Student: The target is a general stress protein from the Parcubacteria group, possibly just one domain of it.

Target sequence: MSLFKKTTHLSEILEKSENNTVTIFKYSDDCNTSSKLADDIENKIRERKINPVIYMVTVQTEPVLSKKIEEWFQIKHETPQIIQIQNGKVIYTAHHKEIYVEKFLI

Starting minibinder: MSLRSFLRMMGDMIADLMRYLREKRQEQQQQGQASSAYSEAAIRRRMRRFIRFLLRRLRRWLRQQQ

Co-folded model of the target and the binder:
């Protein structure tokens, strides 16, 4: 079972954020740090028995969506990167070593 | 970011949601399902709500440009 949603539509993510906290997880296939973060997130979701809304955006397979996210939010692209939004507003963002899973997994 | 660029991005976002919703309606029709979630009326309601949502974002952005 995939705990991460996939899309090619930034509008879907924005619309979802009207009534939910939505997490964008920018991921790179070529990045061990990205895969370790994905494992950590999945483990904590399972352990805490929570159901967060997380969209995984893989830079290699969704480059257009990745670019739209950077342009819309004006946050420089990084991987791994977390951008969390509520009602279209960024409430948390971090990349690399600044990412703390306990800050965005509620 | 300039106002012109922000408005262009808003227009792109509106078009993107319309494409997404029509894709979902088409998928539903091909599967023989009759769900009201993707009726023309439901799509119009979601589009109107989304446009209002984007307009609130624009108003906030404009206040921040002072």
């Amino acid at each position: 079972m995939s705990l991460f949603k996939k899309t090619t539509h930034l509008s879907e993510i924005l619309e979802k954020s009207e009534n939910n906290t939505v997490t964008i997880f920018k991921y790179s296939d070529d990045c061990n740090t990205s895969s370790k973060l994905a494992d950590d997130i999945e483990n904590k979701i399972r352990e805490r028995k929570i159901n967060p809304v997380i969209y995984m955006v893989t830079v290699q397979t969704e480059p257009v969506l990745s670019k739209k996210i950077e342009e819309w939010f004006q946050i420089k692209h990084e991987t791994p990167q977390i951008i969390q939004i509520q009602n279209g507003k960024v409430i948390y963002t971090a990349h690399h070593k600044e990412i703390y899973v306990e800050k965005f997994l509620i | 970011m300039s106002l012109r660029s922000f408005l262009r991005m808003m227009g792109d976002m509106i078009a993107d949601l319309m494409r997404y919703l029509r894709e979902k309606r088409q998928e539903q029709q091909q599967q023989g399902q009759a769900s009201s979630a993707y009726s023309e009326a439901a799509i119009r309601r979601r589009m109107r709500r989304f446009i209002r949502f984007l307009l609130r974002r624009l108003r906030r952005w404009l206040r921040q440009q002072q």

Where is the site?

Tutor: It spans the target's H9 to E18, K68 to Q74, and N87 to K89, offering hydrophobic L10, L14 and W72 alongside acidic E12, E15 and E18. Two binder helices lie against it. Every structure and binding effect here is computed, not measured. We compare each mutant with the template, the best design so far.

Student: The binder's F53 packs against the target's L14, E18, N87 and G88. How does F53Y change binding?

Tutor: It leaves predicted binding about as is, so the template stays. Tyrosine hydrogen-bonds to W72 and the G88 backbone but gives up E18 and N87, perhaps an even trade.

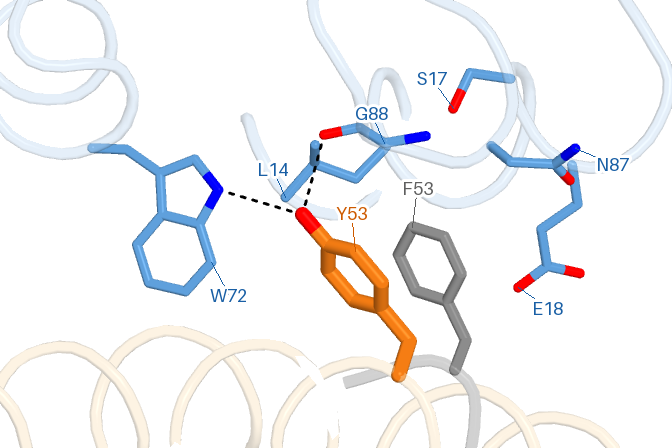
F53Y near the target's L14, W72 and G88, with the old side chain gray, the new one orange and target residues blue. In every panel, a dashed line is a polar contact in that particular model; only those that persist from model to model count as bonds in the text.

Student: The binder's R46 forms a salt bridge with the target's E15. Is R46E worth pursuing?

Tutor: No, it is predicted to bind far worse, and no reliable pose emerges. Acid facing acid probably turns attraction into repulsion.

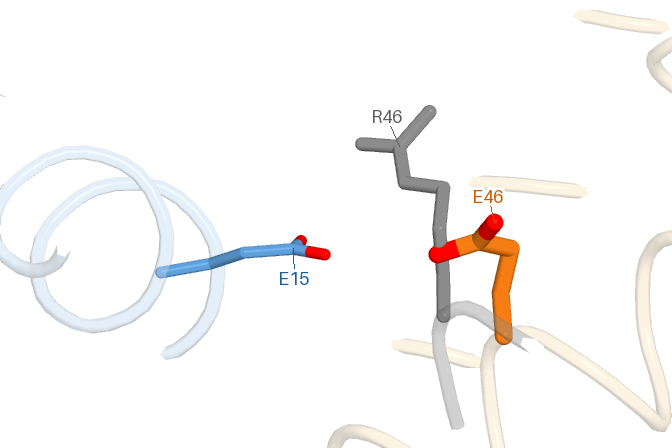
R46E with the target's E15.

Student: The binder's R49 pairs with the target's E18, and F53 lies on L14, E18, N87 and G88. What do R49H and F53L together do to affinity?

Tutor: Predicted affinity holds roughly steady, and neither is kept. Histidine hardly reaches E18 and leucine loses L14, while the binder's R60 gains K89, possibly compensating.

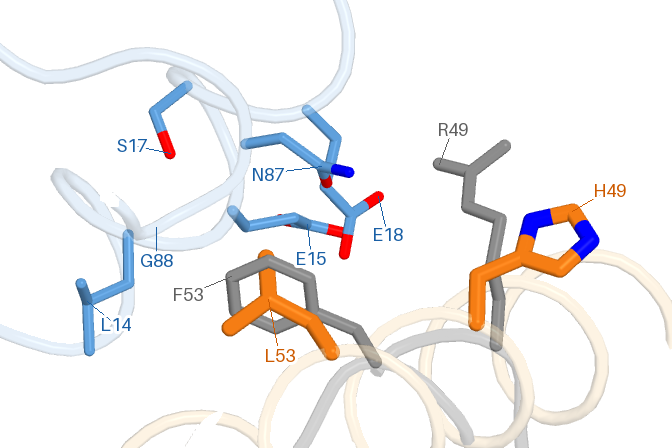
R49H and F53L near the target's L14, E18, N87 and G88.

Student: How does R49A, at that same E18 salt bridge, change binding?

Tutor: Predicted binding hardly moves, so the template stands. Alanine only grazes E18, suggesting the bridge contributes little.

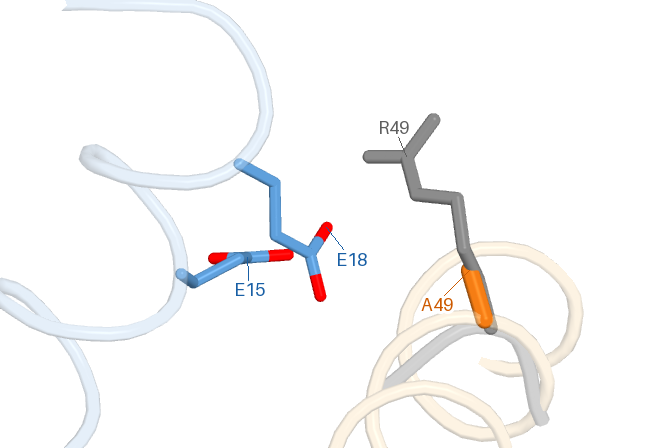
R49A with the target's E15 and E18.

Student: Is R49T, again opposite E18, worth pursuing?

Tutor: Not for binding; the prediction is essentially unchanged. Threonine also makes scant contact, supporting that reading.

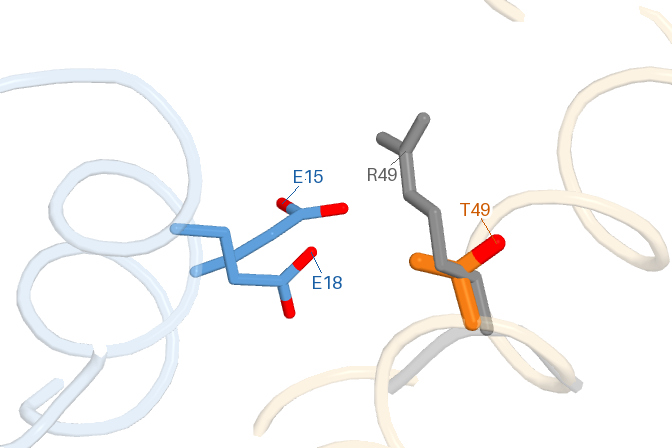
R49T with the target's E15 and E18.

Student: The binder's Y20 rests on the target's H9 and E12, while R56 just brushes N87. Describe the effect of Y20W with R56K.

Tutor: Predicted affinity falls, so both are dropped. Tryptophan keeps the packing and adds a hydrogen bond to E12; lysine has no lasting contact. These contacts don't explain the loss.

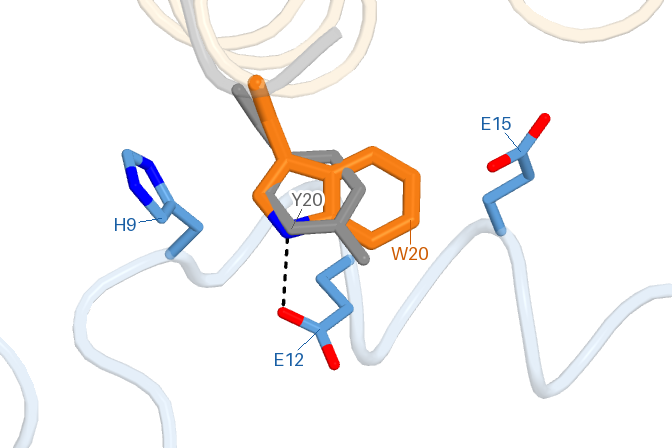
Y20W near the target's H9, E12 and E15.

Student: The binder's E23 hydrogen-bonds to the target's H9, and R46 pairs with E15. How do E23D and R46K change binding?

Tutor: They sharply erode predicted binding. Aspartate lets go of H9, lysine scarcely meets E15, and the binder's D16 loses its bonds to the L10 and S11 backbone. Both charges are preserved, so reach may matter, though we can't apportion blame.

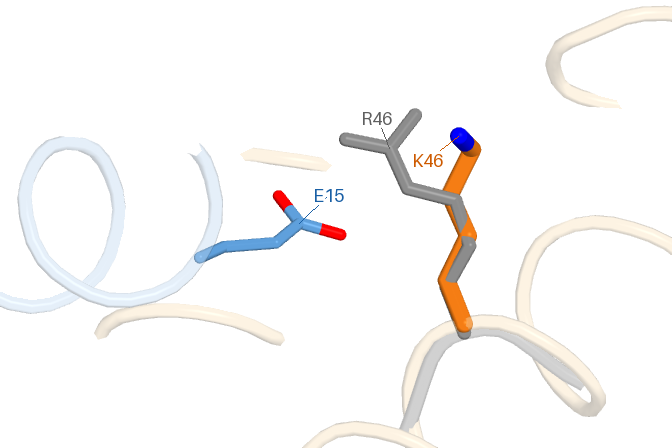
R46K with the target's E15.

Student: Is R46E with F53W worth pursuing? That changes the E15 partner and the ring against L14, E18, N87 and G88.

Tutor: No, the model has it binding far worse, without a dependable pose. R46E does that alone, so we learn little about tryptophan.

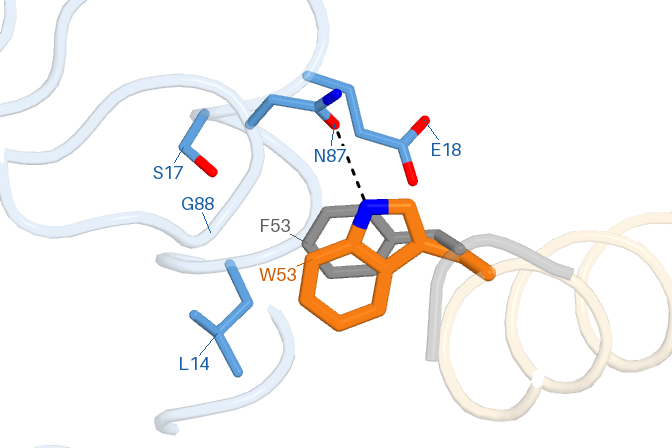
F53W near the target's L14, E18, N87 and G88.

Student: Describe the effect of R46H on affinity, again at the E15 salt bridge.

Tutor: Predicted affinity falls steeply. Histidine makes only glancing contact with E15, and the binder's R49 loses E18, although D16 gains a bridge to K68. Arginine's length and charge together seem necessary, and R46 stays.

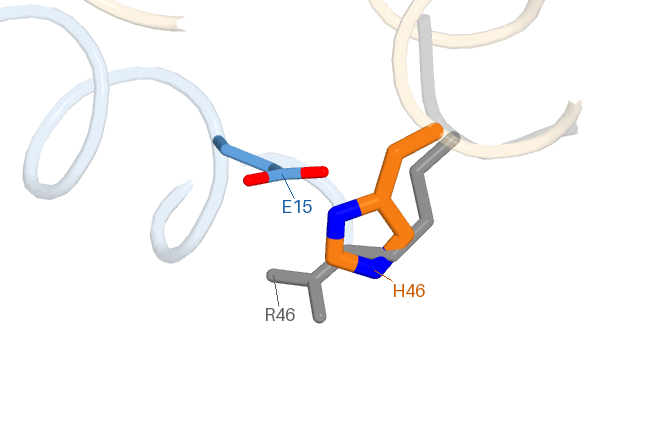
R46H with the target's E15.

Student: The binder's L17 packs on the target's S11 and E15, with a backbone hydrogen bond to S11. How does L17H change binding?

Tutor: It boosts predicted binding and enters the template. Histidine keeps those contacts and adds side-chain hydrogen bonds to both residues. A polar ring probably suits these polar neighbors better than leucine.

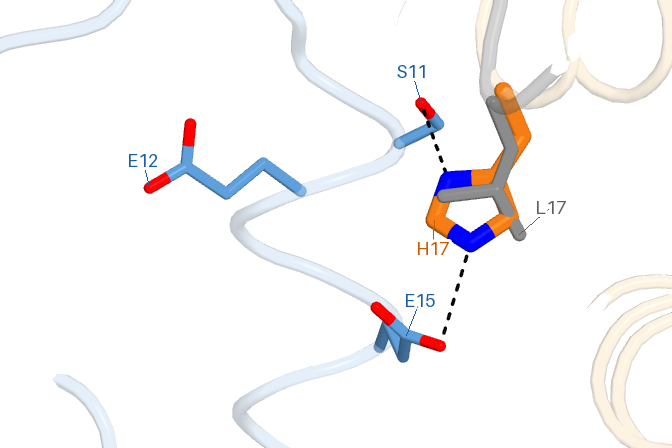
L17H near the target's S11, E12 and E15.

Student: The binder's R25 has no consistent target contact. Is R25K worth pursuing?

Tutor: Not for binding; it is computed to be about the same. Lysine also stays clear of the target, so the template keeps arginine.

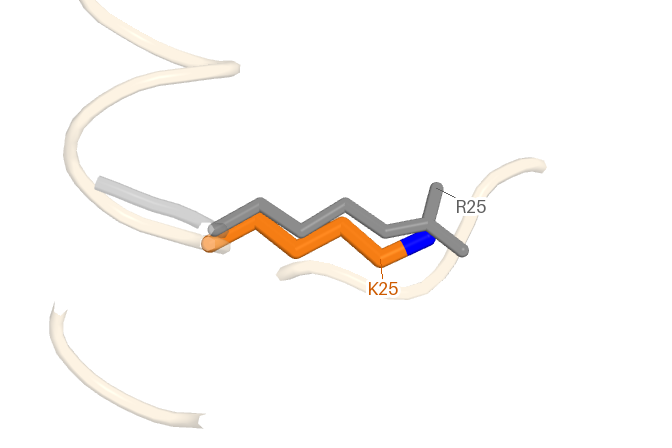
R25K, with no target residue near enough to draw.

Student: The binder's M9 lies on the target's E71 and W72, and R49 now bridges both E15 and E18. Describe the effect of M9Y with R49I.

Tutor: Predicted affinity drops a long way, and both are discarded. Tyrosine retains E71 and W72, while isoleucine loses both bridges. Earlier tolerance at 49 casts suspicion on tyrosine's bulk, but the template has changed and neither mutation is isolated.

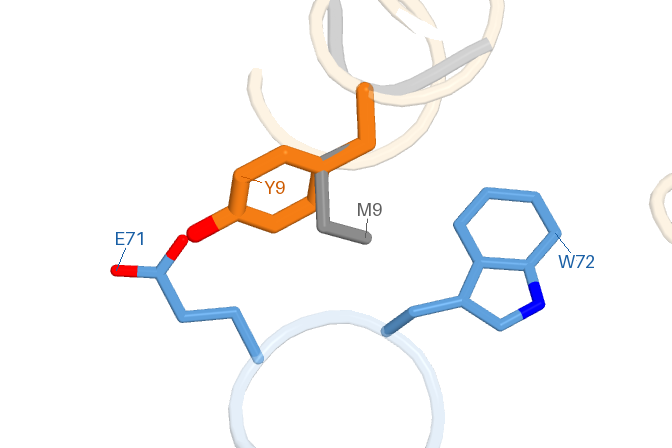
M9Y against the target's E71 and W72.

Student: The binder's F6 has no stable contact, and F53 still touches the target's L14, E18, N87 and G88. How do F6L and F53L change binding?

Tutor: They boost predicted binding, and both join L17H in the template. L6 reaches W72, and L53 keeps all four partners. The binder's M1 gains a backbone hydrogen bond to Q74, and R57 and R60 bond to the backbones of W72 and G88, while D16 releases S11. Smaller side chains may let the helices settle closer, but the credit belongs to the pair.

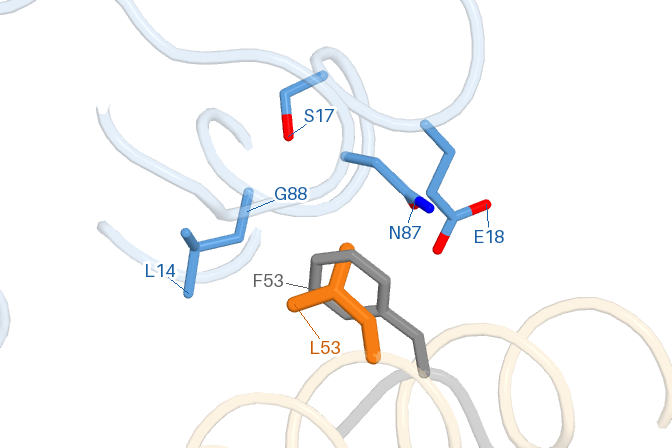
F53L near the target's L14, E18, N87 and G88.

Student: Is M9W with F50Y worth pursuing? The binder's M9 touches the target's E71 and W72, and F50 covers S11, L14 and E15.

Tutor: No, it is expected to bind worse, and the pose shifts. Tryptophan adds a hydrogen bond to E71, but tyrosine trades S11 and E15 for W72. The binder's M1 loses Q74 and L6 loses W72. Added bulk may displace the binder.

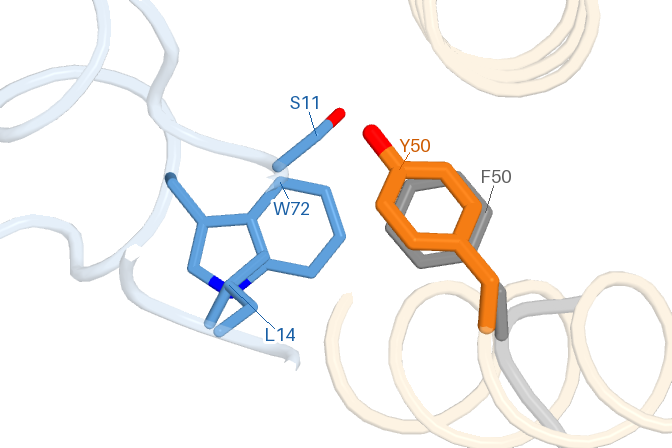
F50Y near the target's S11, L14 and W72, with the old binder overlaid on the new pose.

Student: Describe the effect of F50H alone, on that S11, L14 and E15 patch.

Tutor: Predicted affinity falls, so F50 remains. Histidine keeps S11 and L14 but loses E15, and the binder's M1 loses its bond to Q74. A smaller, polar ring probably covers this spot less well.

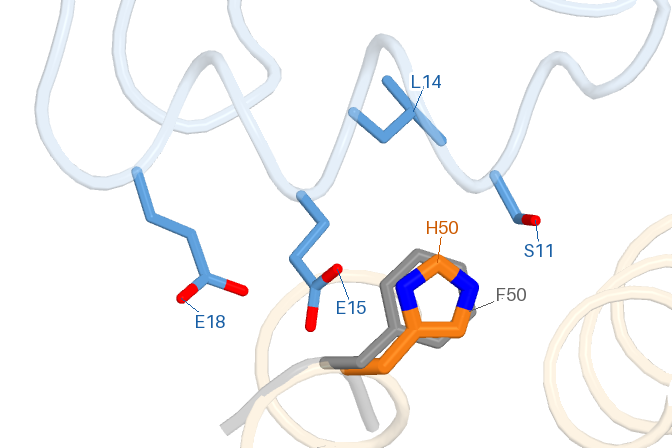
F50H near the target's S11, L14 and E15.

Student: The binder's L54 packs on the target's W72, and R56 now hydrogen-bonds to N87. How do L54F and R56S change binding?

Tutor: They erode predicted binding and are set aside. Phenylalanine still meets W72, but serine loses N87 and only skims K89. The binder's L53 and R60 both lose G88. Either crowding or the missing arginine could be responsible.

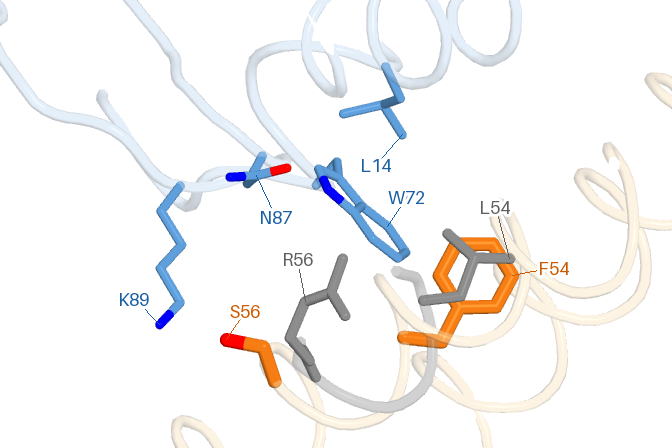
L54F and R56S near the target's L14, W72, N87 and K89.

Student: The binder's H17 both hydrogen-bonds to and packs on the target's S11 and E15. Is H17Q worth pursuing?

Tutor: No, it is predicted to bind worse. Glutamine keeps the hydrogen bonds but loses the packing, while the binder's Y20 leaves H9 and L53 leaves N87 and G88. Histidine's advantage seems to be doing both jobs.

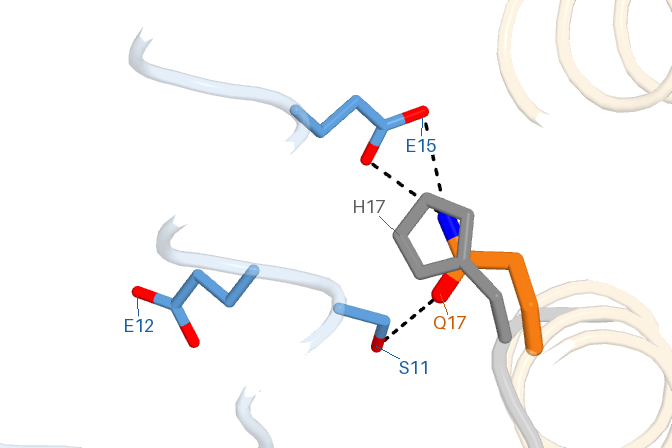
H17Q near the target's S11, E12 and E15.

Student: Which design is best overall?

Tutor: The template with F6L, L17H and F53L. It is predicted to bind far better than the start, with a confidently modelled interface.

Final sequence: MSLRSLLRMMGDMIADHMRYLREKRQEQQQQGQASSAYSEAAIRRRMRRFIRLLLRRLRRWLRQQQ

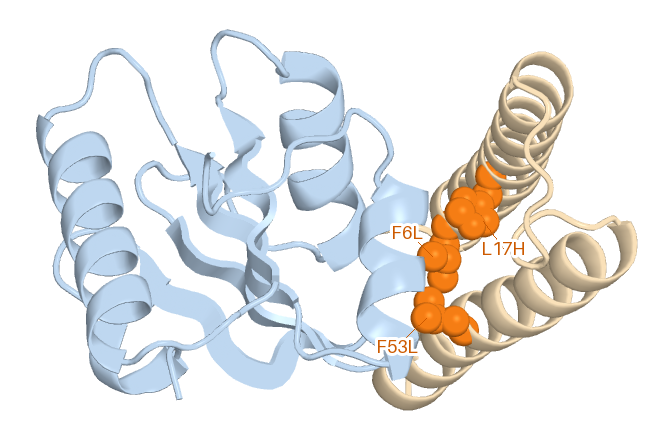
The final complex, target pale blue and binder pale orange, with side chains that differ from the start as orange spheres.

Student: So what does this target want from a binder?

Tutor: The predictions favor hydrophobic cover for the target's L10, L14 and W72, supplied by the binder's L6, M9, M10, M13, F50, L53 and L54. On the polar side, they favor arginine at binder position 46 to reach E15, and histidine at 17 to both pack on and bond to S11 and E15. The binder's R56, R57 and R60 add hydrogen bonds to N87, W72 and G88, though none is tested alone. Position 49 is tolerant in the starting design, and 25 accepts lysine.

They argue against acidic or shorter residues at 46, histidine at 50 and glutamine at 17. Larger aromatics at 9, 20, 50 and 54 also look unpromising, though each appears only alongside another mutation. An extra hydrogen bond is no guarantee of a predicted gain, and it seems most useful when the packing around it survives.